# A helical minibinder against a Maribacter blue-light sensor

The binder covered a largely helical surface near the C-terminus of the target, a Maribacter protein of the "sensors of blue light using FAD" family. That surface mixed nonpolar side chains with polar and charged ones, and the 80-residue binder lay against it with two helices. All structures and binding outcomes described here were computed, not measured.

Target sequence: MKTVLYISEALHTFTAQELKELSFSSTLKNKAKGISGYLYYKDKHFLQYVEGDEQYINELINTIKTDPRHRFIMAIEENSLDDRRFPDWGMKSIAEVMFNNSVVETTIIKTLTLFKENNLTLSASSKSQLFRLMDELSVSVQA

Starting binder: EEEEEEERERRRIQRRILRRLLIFLEEILEVLMKEAKKAEDDKDGDKKNSDKAFTLRYIIFIIAPQIKAVYKRMEEEEEQ

In silico complex, binder last:
């Protein structure tokens, strides 16, 4: 199963209504394709985590990368996931998560944006630590 | 009473998340510091390595306060 952690910058500030509509439509489309995950937004930046079948994940990421409403920053991939981290989130709104745990997502966005702006890449070990962080986030949602 | 136990469990889970975030940031910082020192010590690439070392030191300057902020947030979760 493939997973992607994706960071982007919106070209315009999204209103709360726009974010609600995006979250709802994304949840419907993702659920139909067996894609689970969540979406976070703050200060014109998106963090999106998605997991699912490799073909559908690749199609989703290509769609996101070509969307003119935002600028791609970085995507980090893992192909070795055995069990979903957020199996029930295809049935729950991704938007509900995106408003609660801001220190983690904000820190990830800031760090990865800084790397992109300075043409730095993450080591394999650093990428692994990000996915270990996703492991811990998945436990918090189930609690 | 039951709500207090649930709150303690939420705080425990939040501390684990913050500790994992800290591990990520500390690994990032360690790699950047190692690369900055390597660039500073390379005598054969004067100008290009000087610019690289400066850039890496600037990035370290930005990331280090985030580590401190995460430690402070972890202390707040231990308060109870």
């Amino acid at each position: 199963m493939k997973t992607v952690l994706y960071i982007s910058e919106a070209l315009h500030t999204f209103t709360a209504q726009e974010l609600k509509e995006l979250s709802f439509s994304s949840t419907l489309k993702n659920k139909a394709k067996g894609i689970s995950g969540y979406l976070y937004y703050k200060d014109k930046h998106f963090l999106q985590y998605v997991e699912g079948d490799e073909q559908y994940i690749n199609e989703l990421i290509n769609t996101i990368k070509t969307d003119p409403r935002h600028r791609f920053i970085m995507a980090i991939e893992e192909n070795s996931l055995d069990d979903r981290r957020f199996p029930d989130w295809g049935m729950k709104s991704i938007a509900e998560v995106m408003f609660n745990n801001s220190v983690v997502e904000t820190t990830i966005i800031k760090t990865l944006t800084l790397f992109k702006e300075n043409n730095l890449t993450l080591s394999a070990s650093s990428k692994s630590q990000l996915f270990r962080l996703m492991d811990e986030l998945s436990v918090s949602v189930q609690a | 009473e039951e709500e207090e136990e649930e709150e303690r469990e939420r705080r425990r889970i939040q501390r684990r998340i913050l500790r994992r975030l800290l591990i990520f940031l500390e690994e990032i910082l360690e790699v950047l510091m190692k690369e900055a020192k390597k660039a500073e010590d390379d005598k054969d690439g004067d100008k290009k390595n000087s610019d690289k070392a400066f850039t890496l030191r600037y990035i370290i300057f930005i990331i280090a306060p985030q580590i401190k902020a995460v430690y402070k947030r972890m202390e707040e979760e231990e308060e109870q």

Each round mutated the running best and was compared with it. Mutations always refer to the binder.

## The middle of helix 1 and the facing helix 2

Round 1 combined L21S, F24T and T55N, and computed binding fell sharply. Binder L21 had rested on target V104, T107 and L133, F24 on target T111, S126, Q129 and L130, and T55 on target N118. The variant could not be placed reliably on the target. Replacing two large hydrophobic side chains with small polar ones probably stripped the center of the interface, although the three mutations were not separated.

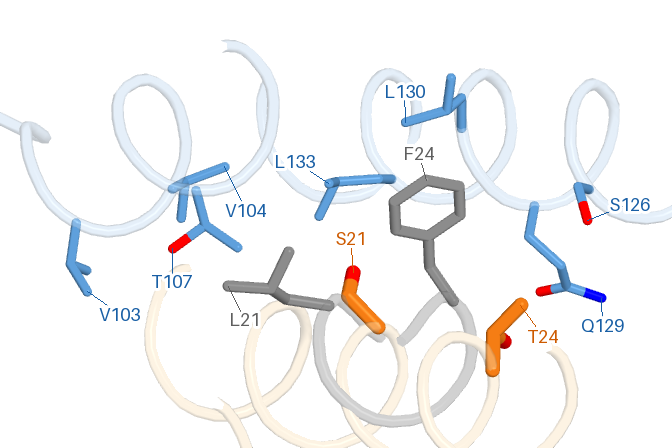
F24T and L21S, overlaid on the earlier pose near target V104, T107, L130 and L133, with old side chains gray, new ones orange and target residues blue. Dashes in these pictures mark polar contacts in a single prediction; a bond that most other predictions lack is treated as absent in the text.

In round 2, R20V, T55Y and Q66W together were predicted to impair binding. Valine kept the arginine's contacts with target R132 and L133 but could not reproduce its hydrogen bond to Q129. The new aromatics met the same target residues as before, N118 and K110, while binder I59 lost target N118 and binder I62 lost L114. Helix 2 may have fitted less well, outweighing new hydrogen bonds from binder E27 to target S126.

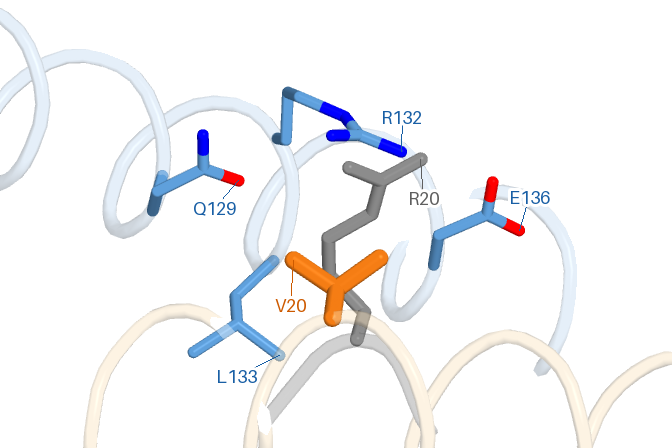
R20V beside target Q129, R132, L133 and E136.

Round 3 paired F24T with L32V, and the variant was far less likely to bind, by the model. Again no dependable pose emerged. Binder L32 had touched target F115, so both mutations shortened side chains that covered nonpolar surface. Sharing F24T with round 1 cast suspicion on loss of the ring, without proving it responsible.

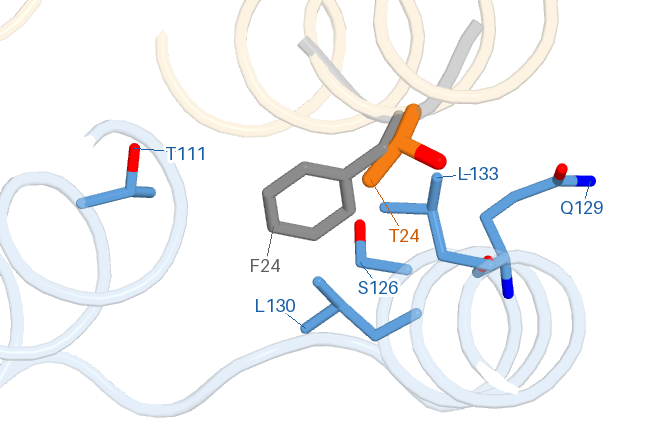
F24T with target T111, S126, Q129, L130 and L133.

With V31H in round 4, the modelled interface improved. The valine in helix 1 had no consistent partner, whereas histidine reached target loop residue S123, plausibly because a longer, polar side chain suited that serine. Binder I28 also gained target L122 and E27 gained S126 and Q129, although F24 lost T111 and S126, and Q66 lost K110. V31H was carried forward.

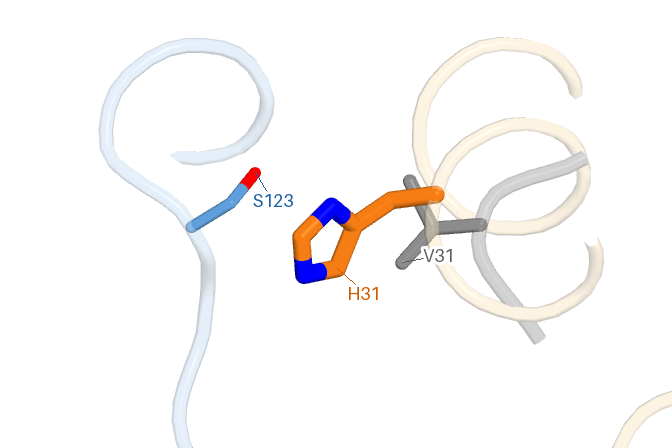
V31H next to target S123.

## Helix 2 and the target's L114 and V103 region

Round 5 tested I62V, which left computed binding essentially unchanged. The shorter valine still met target L114, suggesting that either branched hydrophobe sufficed. The hydrogen bond from binder R20 to target Q129 disappeared without evident cost. The running best kept I62.

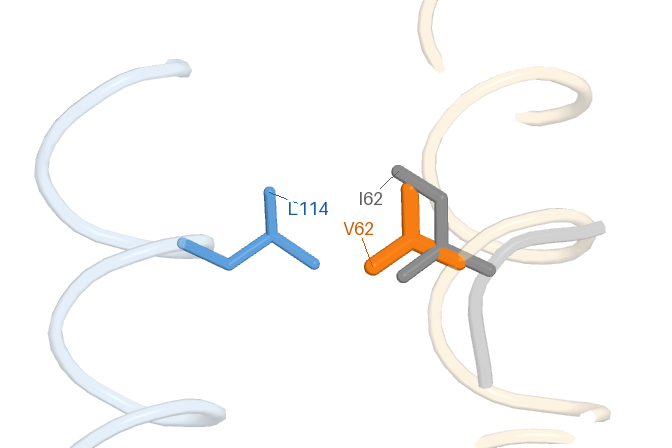
I62V against target L114.

R73Y, in round 6, made no appreciable difference to predicted binding. The arginine had only grazed target V103, and tyrosine found no lasting contact, so this helix 2 position appeared peripheral. The mutation was not kept.

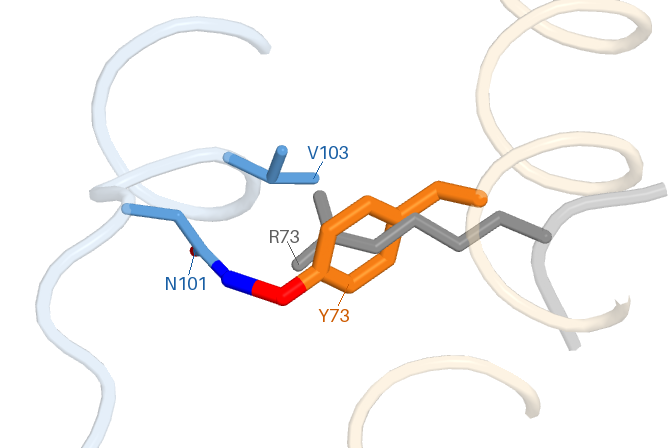
R73Y near target N101 and V103.

## Contacts around target L133 and L114

Round 7 introduced I17L and R20Q, and the pair was predicted to stabilize the complex. Leucine retained the isoleucine's contacts with target E136 and L137 and added V104. Binder R20 had sat close to the like charge of target R132. Neutral glutamine removed that pairing and hydrogen-bonded to both the side chain and backbone of target Q129. Better nonpolar contact or reduced repulsion could each have contributed, and both mutations entered the running best.

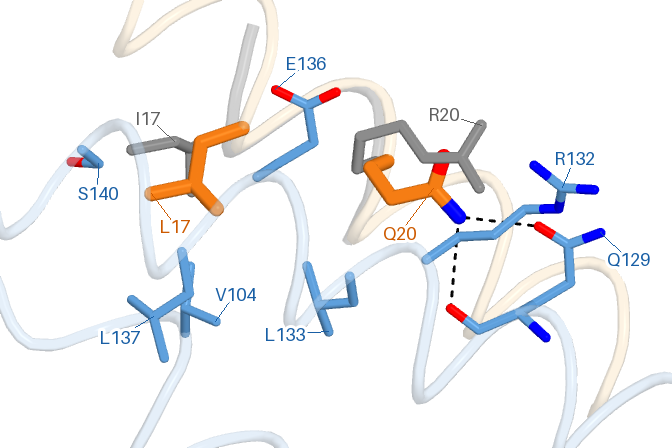
I17L and R20Q among target V104, Q129, R132, L133, E136 and L137.

Computed binding went down with I59Q in round 8. The isoleucine had touched target L114, N118 and L120, but glutamine kept only L114. Neighboring binder T55 and L56 also lost target N118 and L120, respectively. A long polar side chain probably fitted poorly beside these leucines, and new helix 1 contacts with target T111 and F115 did not compensate.

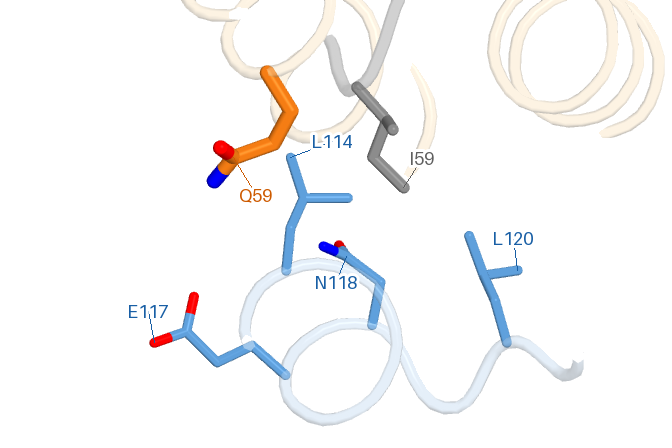
I59Q with target L114, E117, N118 and L120.

In round 9, I13F and F24I caused a large deterioration of the modelled interface. F13 kept target V139 but lost S140. I24 still touched target Q129, L130 and L133, yet binder L17, Q20 and L21 lost target V104, E136 and L133, respectively. Changed side-chain shapes may have unseated helix 1, so hydrophobicity alone seemed insufficient, though neither mutation was isolated.

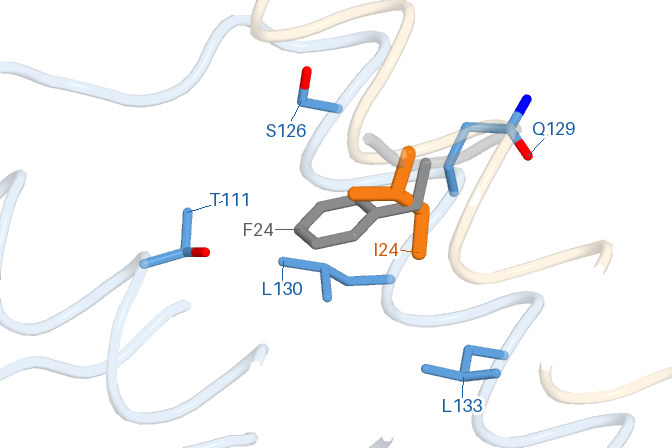
F24I amid target T111, S126, Q129, L130 and L133.

Round 10 combined Q20H and L56M, leaving the design about as likely to bind, by the model. Histidine stayed against target L133 and E136 but gave up R132 and the hydrogen bonds to Q129. Methionine only brushed target L120, which leucine had contacted. These losses apparently mattered little, and neither mutation was retained.

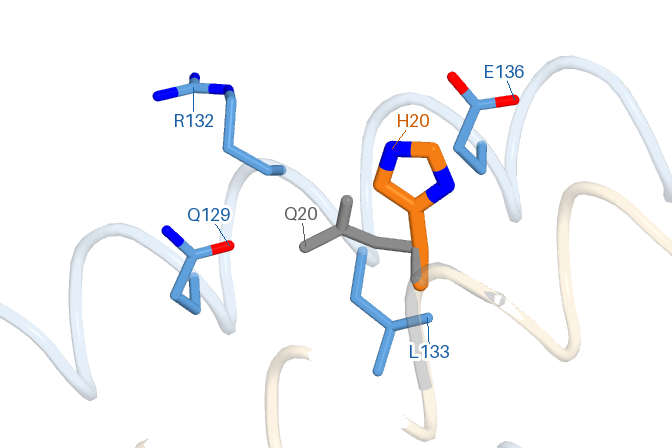
Q20H beside target Q129, R132, L133 and E136.

## The margins of the interface

Computed binding held steady with Q14L in round 11. The glutamine in helix 1 had marginal contact with target N101 and S140, and leucine had no regular partner. The added hydrophobic group seemingly found nothing to cover, and Q14 stayed.

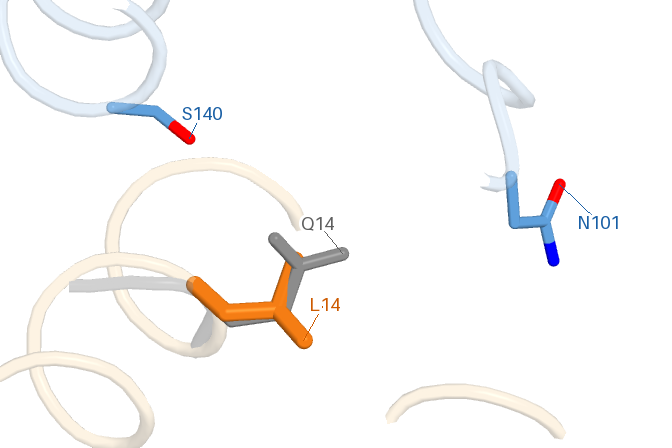
Q14L near target N101 and S140.

Round 12 brought together R16Q, I59A and Q66Y, which were predicted to improve binding. Q16 remained against target E136 without the former salt bridge. A59 barely reached target L114 and L120, and binder L56 lost L120. Y66 settled against target K110, which glutamine had only skimmed, while binder F24 and I63 gained target T111.

The small alanine may have let helix 2 settle differently, where glutamine in round 8 had added polarity without freeing space. Tyrosine could lie along the lysine's aliphatic chain. No mutation could be credited alone, and all three were carried forward.

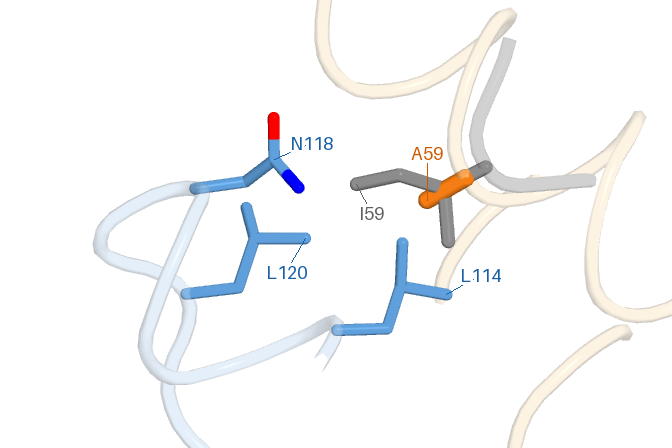
I59A with target L114, N118 and L120.

## The polar side around target Q129

In round 13, Q20A had no clear effect on computed binding. Alanine preserved contact with target L133 and E136 but lost R132 and the hydrogen bonds to Q129. Binder Q16 lost target E136, while I28 gained S126. As in round 10, the hydrogen bonds appeared dispensable, perhaps because water could satisfy the same groups. The running best kept Q20.

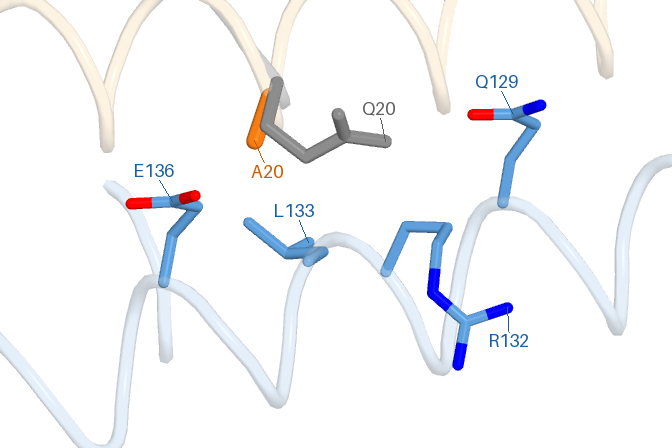
Q20A beside target Q129, R132, L133 and E136.

Round 14 combined Q20A, E27D and A36L, and predicted binding remained level. A20 behaved as before. The shorter aspartate kept the glutamate's hydrogen bond to target S125 and added bonds to the side chain and backbone of S126. Position 36 had no steady target contact as alanine or leucine. None of these mutations was adopted.

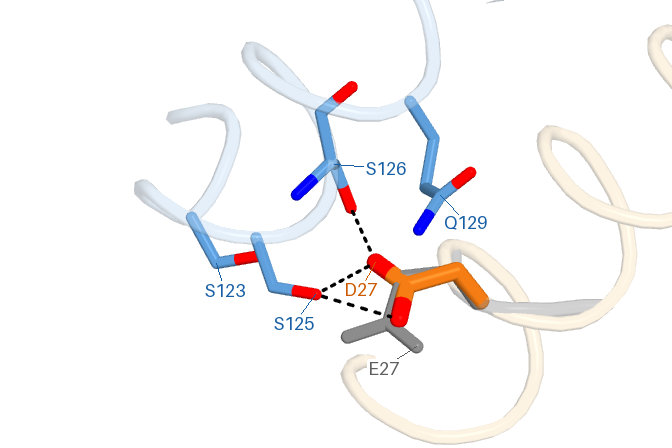
E27D with target S123, S125, S126 and Q129.

With E27D and K52F in round 15, the modelled interface neither improved nor deteriorated appreciably. Aspartate made the same hydrogen bonds. Phenylalanine reached target L120, where the helix 2 lysine had no steady partner, but binder F24 lost target L133. The gains and loss may have balanced, and the running best stood.

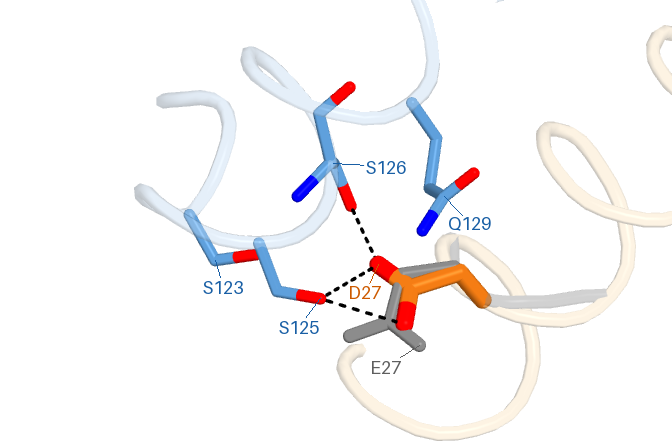
E27D near target S123, S125, S126 and Q129.

Round 16 tested E27D alone, and computed binding stayed about the same. Aspartate again hydrogen-bonded to target S125 and S126. The contacts did not explain why the extra bonds brought no benefit, and E27 was retained.

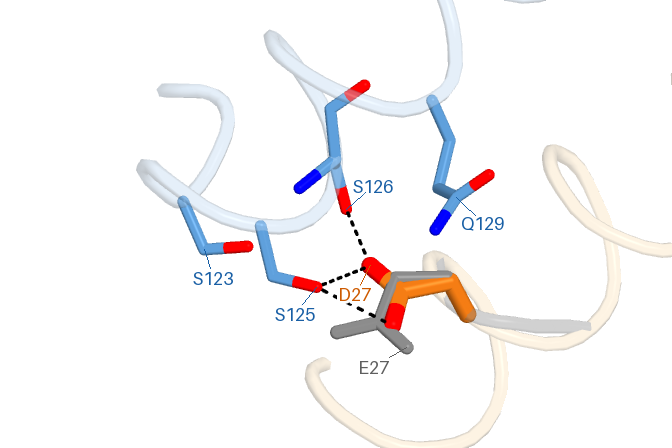
E27D facing target S123, S125, S126 and Q129.

## The overall best design

The best design came from round 12 and carried R16Q, I17L, R20Q, V31H, I59A and Q66Y. Its interface was modelled with confidence, and it was predicted to bind far better than the starting design.

Final binder: EEEEEEERERRRIQRQLLRQLLIFLEEILEHLMKEAKKAEDDKDGDKKNSDKAFTLRYAIFIIAPYIKAVYKRMEEEEEQ

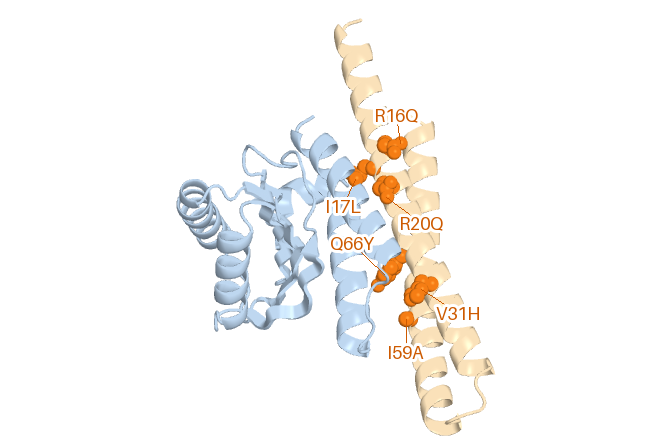
The final complex, with the target pale blue, the binder pale orange and side chains that differ from the start as orange spheres.

## What the target wants from a binder

The predictions favored a hydrophobic stripe along helix 1. Binder L17 and L21 covered the patch around target V104 and L133, F24 lay among T111, Q129, L130 and L133, and I28 and L32 met F115. An aromatic ring at position 24 looked safest: every variant lacking it had far poorer computed binding, although each carried other mutations.

At the polar edge, the predictions favored histidine at binder position 31, reaching target S123, and accepted either acidic residue at 27. Position 20 tolerated glutamine, histidine or alanine, all largely uncharged beside target R132. On helix 2, isoleucine or valine at 62 suited target L114, while alanine at 59 and tyrosine at 66 were supported only in combination with R16Q.

The predictions argued against shrinking the central hydrophobes of helix 1 and against glutamine at 59. They gave no reward for extra hydrogen bonds at 27, or for hydrophobic side chains at the peripheral positions 14, 36, 52 and 73.